User: How does a binder grip a site that combines hydrophobic side chains, exposed loop backbone and charged helices? The target is a bacterial DUF3368 domain-containing protein, and the binder is a nanobody.

Target: MKVISNTGPIIGLAKIDKLSLLKELAEEVLIPPLVYRELLGKYGWESSRIDLAVNNFIKVTELSEISNEIKQVISTLDDGEKQVISLGSVTSGEFILLLDDKAGRNAAKKLGLATTGLVGVLILAKEKGLINEVSSLLEELRIQGYWLGDSLIKIAKNLAGET

Starting nanobody: QVQLQESGGGLVQAGGSLRLSCAASGTLDLVPRMGWYRQAPGKERELVASISRVGVTNYADSVKGRFTISRDNAKNTVYLQMNSLKPEDTAVYYCAVIIYLQDIVPRTIYYWGQGTQVTVSS

Backbone model:
């Protein structure tokens, strides 16, 4: 399975030093050019982790032409989300889009594209024995400034069997 | 509930062509994604091709360029044109309706046809 990621999830995983989960869970990890540009503009201690991942297992992938119908569905999304969905619409094989924003997920649903978020990645990683506890990583994400609502954390702990 | 009716399988020589079709009926007013999976003996069921309601296609690398998926939304029918068939394409081909549920942990719901045998002789 391929993963096509937006900027936010990459930054979140870098902040908790868990970018390797994408390498372990996916056959390929792809990002479109604007996501790469956004990552290059990030300044912080996590930047070296992002740079290493892009030089190792994250592939910057050029966009192809998309139909006018697809353009209409994504027309109101931010430019990064447009590129993630555009890349997904032309990617062969099984893949999933890594998008945390509701508008991007709704557009992907209209186009029949599968999506997940950062929290979903952590739960899947625990199910595969790659991490021991989701709850501590959710807390670390919040401390690092990654926005997670209380209701989302409560649901995620329950789904992970950590209540 | 969804009912799937497949047709078009059979025996063909290597290099030949087949066209599969599958009509979906039931309680789903809109079918978000339809496609074809295949399963050879002793192997796991794998994606061959799928197409969304708006025409977004997804092909397995092994069939890209040889197989073409298409869809008639008015009839809720999906077609698979299989050209340049090889012995390794021999499998049971299953029509599928594919529903992606957007949960915290993503889930996929499949409705399956009964399958149709495709046999490619050398």
């Amino acid at each position: 399975m391929k993963v096509i990621s937006n900027t936010g999830p990459i930054i979140g995983l870098a902040k908790i030093d868990k970018l390797s989960l994408l390498k372990e869970l996916a056959e390929e990890v792809l990002i479109p050019p604007l996501v790469y540009r956004e990552l290059l503009g990030k300044y912080g201690w996590e930047s070296s982790r992002i740079d290493l991942a892009v030089n190792n297992f994250i592939k910057v992938t050029e966009l192809s032409e998309i139909s006018n119908e697809i353009k209409q569905v994504i027309s109101t999304l931010d430019d990064g989300e447009k590129q993630v969905i555009s890349l997904g619409s032309v990617t062969s094989g099984e893949f999933i889009l890594l998008l945390d924003d509701k508008a991007g997920r709704n557009a992907a649903k209209k186009l029949g594209l599968a999506t997940t978020g950062l929290v979903g990645v952590l739960i899947l990683a625990k199910e595969k024995g790659l991490i021991n506890e989701v709850s501590s990583l959710l807390e670390e994400l919040r401390i690092q400034g990654y926005w997670l609502g209380d209701s989302l954390i409560k649901i995620a702990k329950n789904l992970a069997g950590e209540t | 509930q969804v009912q799937l009716q497949e047709s078009g399988g059979g025996l063909v020589q290597a290099g030949g062509s087949l066209r599969l079709s599958c009509a979906a009926s039931g309680t789903l007013d809109l079918v978000p994604r339809m496609g074809w999976y295949r399963q050879a003996p002793g192997k796991e069921r794998e994606l061959v091709a799928s197409i969304s309601r708006v025409g977004v296609t997804n092909y397995a690398d092994s069939v890209k360029g040889r197989f073409t998926i298409s869809r008639d939304n008015a009839k809720n029918t999906v077609y698979l044109q299989m050209n340049s068939l090889k012995p390794e394409d021999t499998a049971v081909y299953y029509c599928a309706v594919i529903i992606y549920l957007q949960d915290i942990v993503p889930r996929t719901i499949y409705y399956w046809g009964q399958g149709t045998q495709v046999t490619v002789s050398s």

Advisor: It has to cover the nonpolar surface while finding partners for the polar groups it buries. Here the binder's CDR3 lies against a hydrophobic patch, while CDR1 and CDR2 hydrogen-bond to target backbone. All structures and changes in binding are predictions, not measurements. Numbering is sequential along each chain and follows no antibody scheme.

User: Each variant mutates the parent, meaning the best binder so far. Binder V54 rests on target L111, and binder I104 on target V119, L152, I155 and L159. Is V54→D/I104→V a gain or a loss?

Advisor: A predicted loss, with no reliable pose. Putting a charge beside leucine and shortening a hydrophobic anchor could each be costly, but their effects can't be separated.

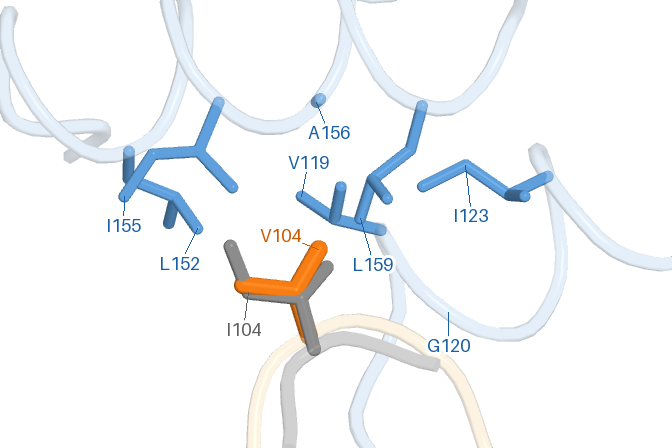
I104→V among target V119, L152, I155 and L159, with the old side chain gray, the new one orange and target residues blue. The close-ups each come from a single predicted structure, whose polar contacts are dashed; the description keeps to bonds found in a majority of the models.

User: Binder P106 sits against target I96 and T116. Does P106→D weaken or strengthen the association?

Advisor: It weakens it in the prediction, and the binder's placement becomes uncertain. A carboxylate probably pays too much to shed water beside target I96.

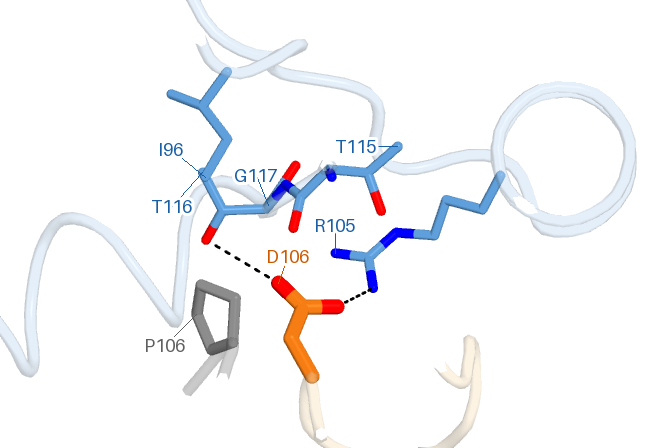
P106→D near target I96, T115 and T116.

User: Binder Q102, in CDR3, leans on target R105. Say whether Q102→E raises binding.

Advisor: It does, as modelled, and this variant becomes the parent. E102 lies against target K109. An acid plausibly suits this positively charged stretch of helix, although no salt bridge appears.

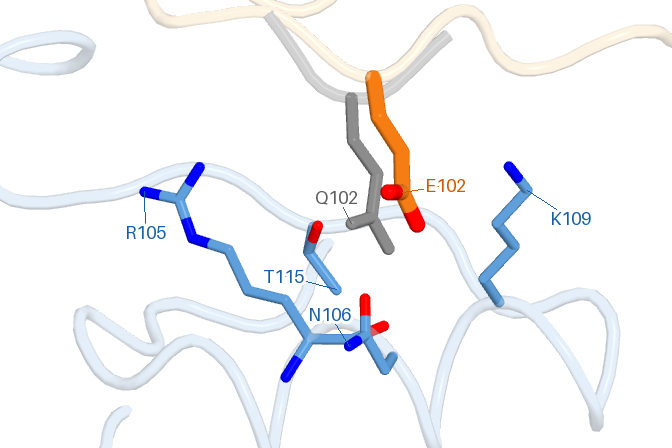
Q102→E beside target R105 and K109.

User: Binder T57, in CDR2, only grazes target S89. True or false: T57→I changes binding very little.

Advisor: True, by the prediction, so the parent stays. Isoleucine makes the same glancing contact, apparently burying little extra surface.

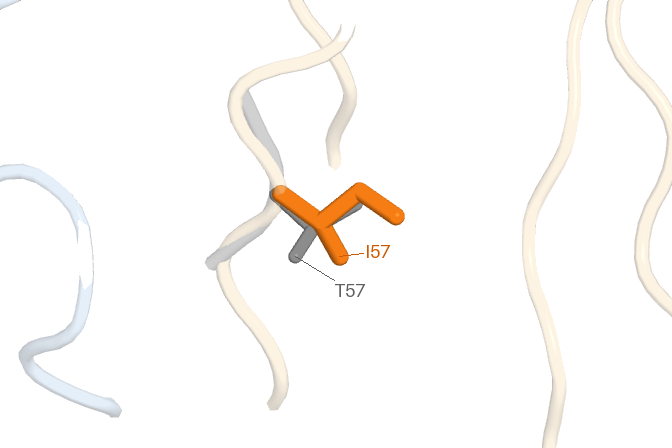
T57→I, with no target residue close enough to draw.

User: Binder R53, also in CDR2, has no lasting contact with the target. What happens with R53→K?

Advisor: Predicted binding goes up, and K53 is carried forward. Lysine finds no steady partner either, so the contacts don't explain the gain.

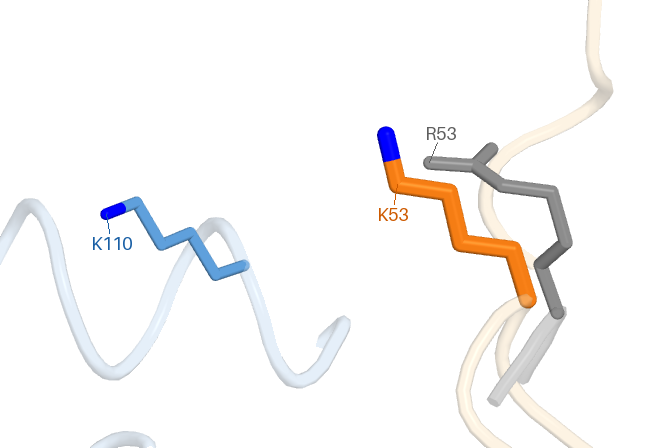
R53→K near target K110.

User: Binder R107, in CDR3, likewise lacks a steady partner. Would R107→N help or hurt?

Advisor: It is predicted to hurt badly, leaving no dependable pose. Target E127 is nearby, so the loss may reflect a charge attraction that the shorter, neutral asparagine cannot supply.

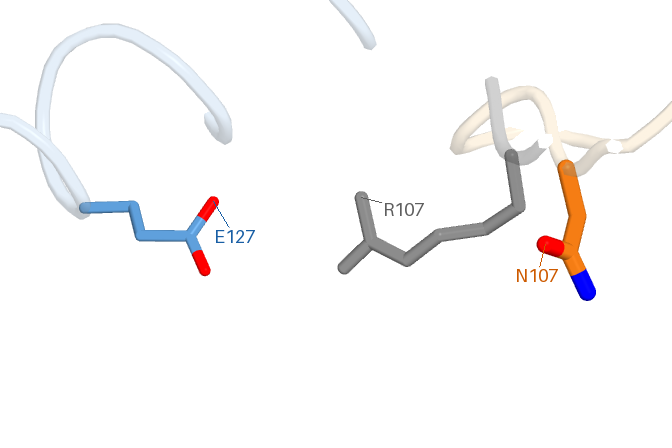
R107→N near target E127.

User: Binder R33, in CDR1, hydrogen-bonds to the backbone of target G112, while binder I104 occupies the hydrophobic patch. Is R33→M/I104→L a gain or a loss?

Advisor: A large computed loss, without a trustworthy pose. Methionine's side chain cannot donate arginine's hydrogen bond, which is a possible cause, but this pair alone cannot assign blame.

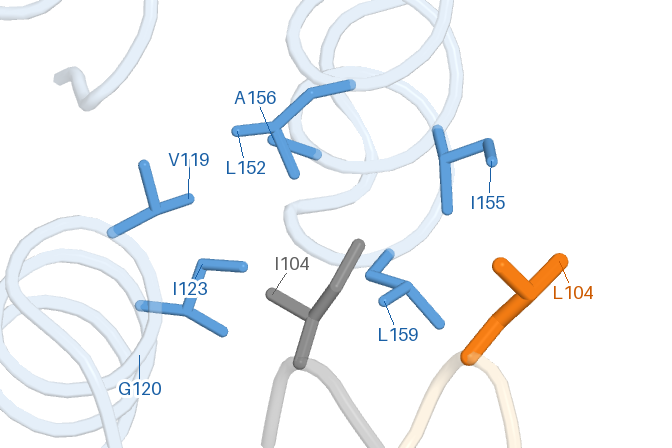
I104→L, laid onto the earlier design's pose, among target V119, I123, L152, I155 and L159.

User: Binder P32, in CDR1, makes no consistent target contact. Does P32→S weaken or strengthen the association?

Advisor: It strengthens it greatly in the model, and S32 joins the parent. Serine itself only brushes target G112. Elsewhere, binder R33 now packs against G112, binder N58 meets target S92, and the backbone of binder I104 hydrogen-bonds to target T116. Removing proline's backbone constraint may let the whole binder seat better.

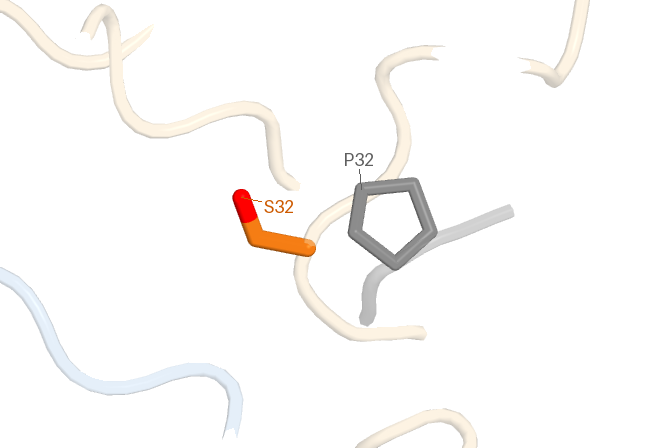
P32→S, with no target residue within drawing range.

User: Binder I104 now has that backbone bond as well as its packing against target V119, L152, I155 and L159. Say whether I104→L alone raises binding.

Advisor: It doesn't; predicted binding is flat, and I104 stays. Leucine also reaches target I123 and A156, and binder V105 gains target L159, but the backbone bond goes. The patch seems to accept either isomer. That points to R33→M in the earlier pair, though the parent has since changed.

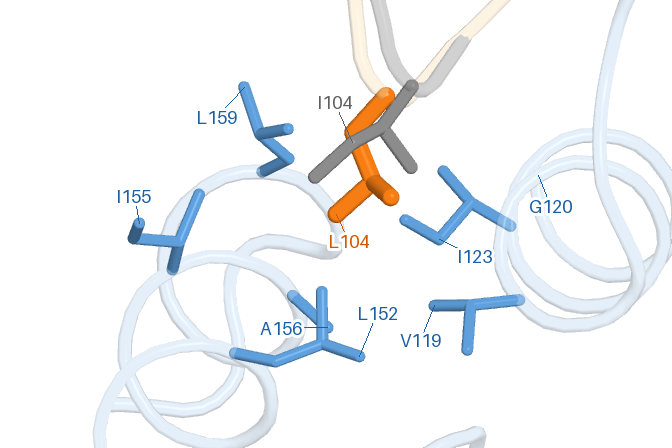
I104→L among target V119, I123, L152, I155, A156 and L159.

User: Binder D103, in CDR3, just skims target R105. True or false: D103→G changes binding very little.

Advisor: True, as computed, and the parent stands. Glycine skims R105 too, while the bond from binder I104 to target T116 disappears. Neither that bond nor this acid seems essential.

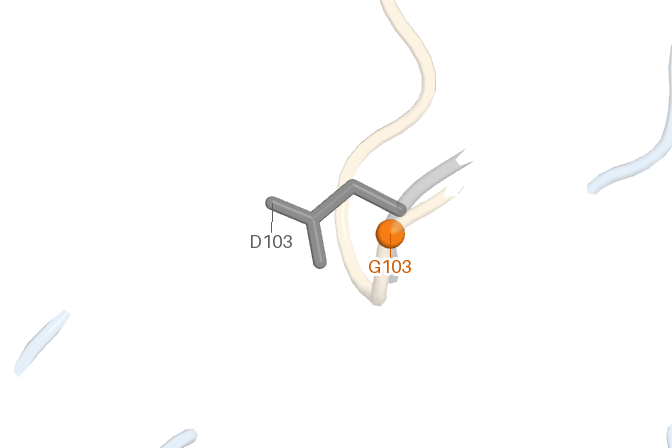
D103→G, with no target residue near enough to show.

User: Binder R33 both packs against target G112 and bonds to its backbone, while binder D103 has only that light touch on target R105. What happens with R33→I/D103→F?

Advisor: Expected binding falls sharply. I33 keeps the packing but loses the hydrogen bond, and F103 has no stable contact. Target K109 also trades binder E102 for V31. Both variants lacking R33 fare poorly, which suggests its bond matters, although neither isolates it.

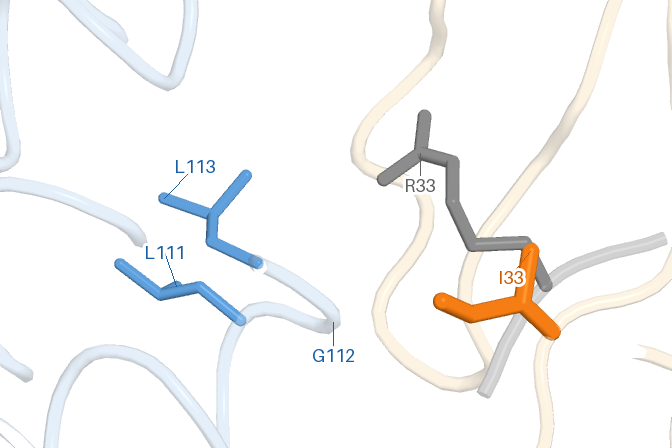
R33→I beside target L111, G112 and L113.

User: Binder T57 still grazes target S89. Would T57→I help or hurt on the current parent?

Advisor: Neither, really, according to the prediction, so T57 stays. Isoleucine again hardly reaches S89, as would fit a peripheral position.

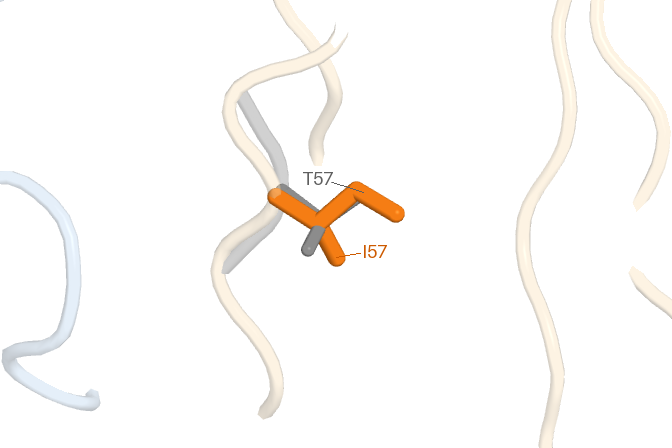
T57→I, with no target residue in drawing range.

User: Binder Y100, in CDR3, lies across target G112, L113 and A114. Is Y100→R a gain or a loss?

Advisor: A heavy predicted loss, and no convincing pose emerges. A flat ring probably covers this loop in a way that a flexible, charged chain cannot.

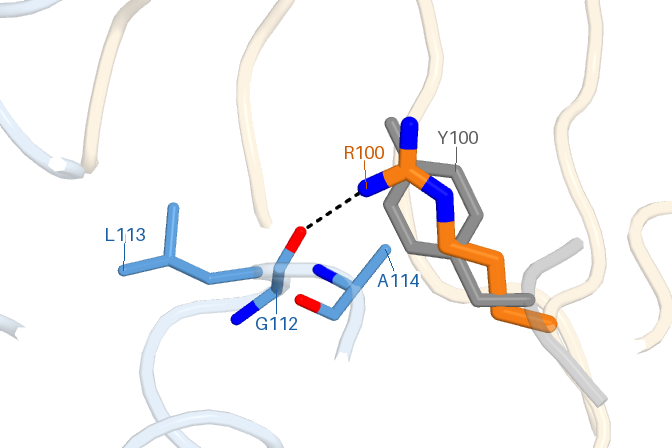
Y100→R against target G112, L113 and A114.

User: Binder Y59, in CDR2, makes a backbone hydrogen bond to target S92. Does Y59→F weaken or strengthen the association?

Advisor: It does neither in the model and isn't kept. F59 only brushes target S92 and G93, and binder E102 leaves target K109. The tyrosine hydroxyl appears dispensable.

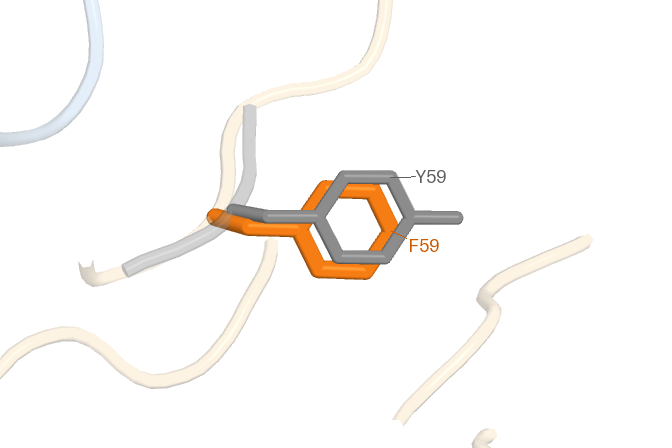
Y59→F, with no target residue close enough to show.

User: Binder S52, in CDR2, hydrogen-bonds to the backbone of target L111. Say whether S52→T raises binding.

Advisor: It doesn't; it lowers predicted binding steeply. Threonine loses the bond and scarcely meets target L111 and G112. Binder V54 and V56 come off L111, and binder R33 stops packing against G112. The extra methyl probably crowds a tight spot and displaces its neighbors, even though the hydroxyl remains.

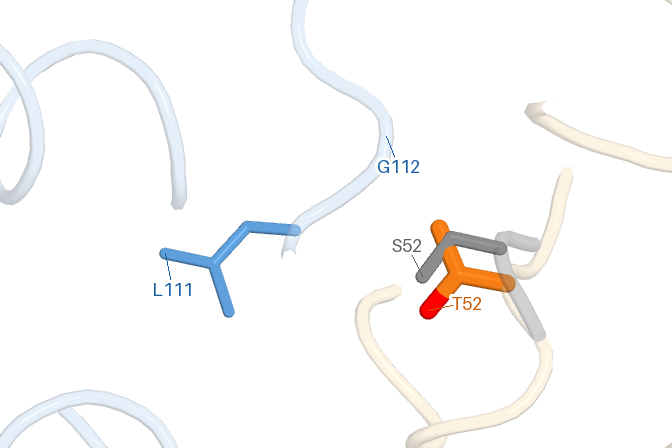
S52→T beside target L111 and G112.

User: Binder E102 rests on target K109. True or false: E102→D changes binding very little.

Advisor: True, in the prediction, so E102 stays. Aspartate forms a salt bridge with target R105 and a hydrogen bond to target T115. However, the K109 contact goes, as does the bond from binder I104 to target T116. The gains and losses may simply cancel.

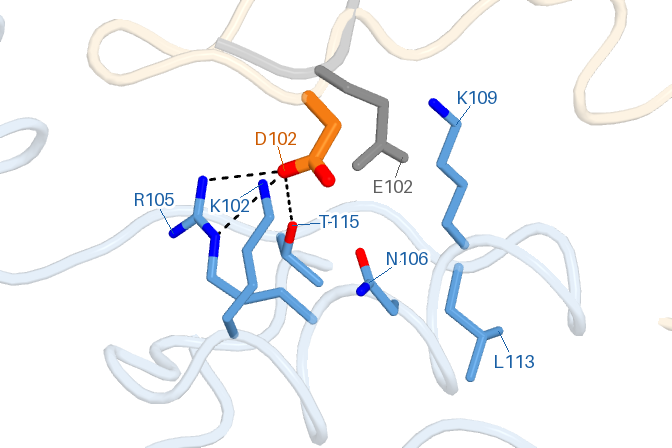
E102→D among target R105, K109 and T115.

User: Binder P106 still contacts target I96 and T116. What happens with P106→L?

Advisor: Computed binding stays put, and so does the parent. Leucine sits against target I96 and A114. Binder L47, Y59 and E102 gain contacts with target E94, G93 and T115, respectively, while binder N58, E102 and I104 lose theirs with target S92, K109 and T116. Set beside the aspartate result, this suggests that nonpolar character matters more here than proline's ring.

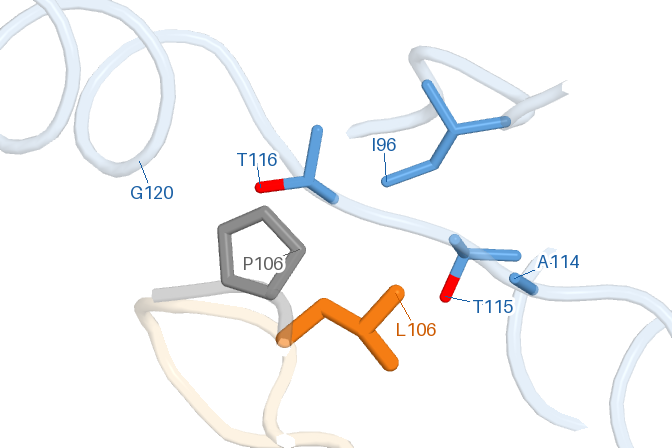
P106→L near target I96, A114 and T116.

User: Binder Y59 has its backbone bond to target S92, and binder E102 lies on target K109. Would Y59→L/E102→Y help or hurt?

Advisor: It is predicted to help, and both mutations are kept. L59 preserves the bond to S92. Y102 packs against target K109 and L113 and hydrogen-bonds to the L113 backbone, while binder I104 loses its bond to target T116. Tyrosine may more than replace the acid's attraction by spanning helix and loop, but neither mutation is tested alone.

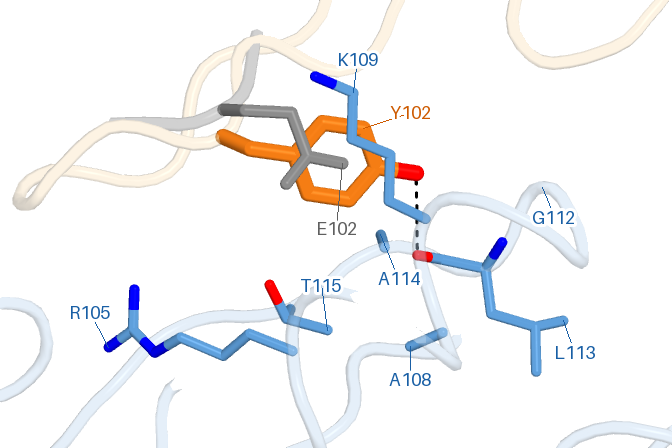
E102→Y among target R105, K109, L113 and T115.

User: Which design comes out best overall?

Advisor: The one carrying P32→S/R53→K/Y59→L/Q102→Y. It is predicted to bind far better than the start, with a confidently modelled interface.

Its sequence: QVQLQESGGGLVQAGGSLRLSCAASGTLDLVSRMGWYRQAPGKERELVASISKVGVTNLADSVKGRFTISRDNAKNTVYLQMNSLKPEDTAVYYCAVIIYLYDIVPRTIYYWGQGTQVTVSS

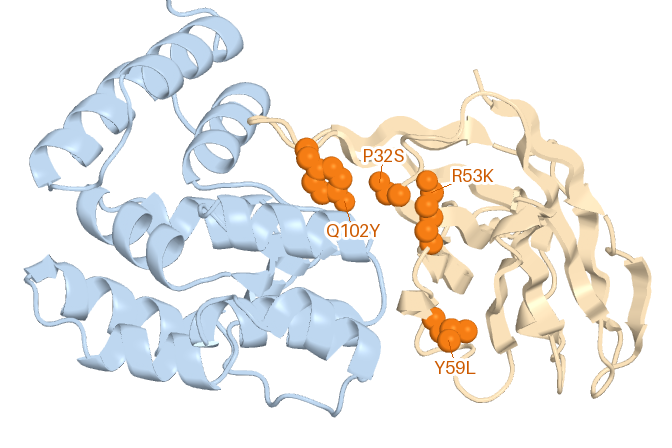
The final complex, with the target pale blue, the binder pale orange and side chains that differ from the start as orange spheres.

User: What does this target want from a binder?

Advisor: The predictions favor a close fit to the target's backbone from L111 to A114. Binder R33 and the small S52 supply hydrogen bonds, Y100 provides an aromatic cover, and V54 and V56 pack against target L111. Nearby, binder position 102 does well with either acid, or with tyrosine when accompanied by L59.

They also favor nonpolar side chains at binder positions 104 to 106, facing target I96, V119, I123, L124, L152, I155 and L159. Leucine is tolerated at 104 or 106. Around the edge of the final model, binder R107 forms a salt bridge with target E127, and binder Y37, N58, L59, D61 and K64 hydrogen-bond to the target loop from S92 to E94. Serine at binder position 32 and lysine at 53 are preferred despite little direct contact.

The predictions argue against threonine at binder position 52, arginine at 100, aspartate at 106 and asparagine at 107. On the weaker evidence of paired mutations, they also discourage replacing R33 or combining an acid at 54 with a shorter side chain at 104.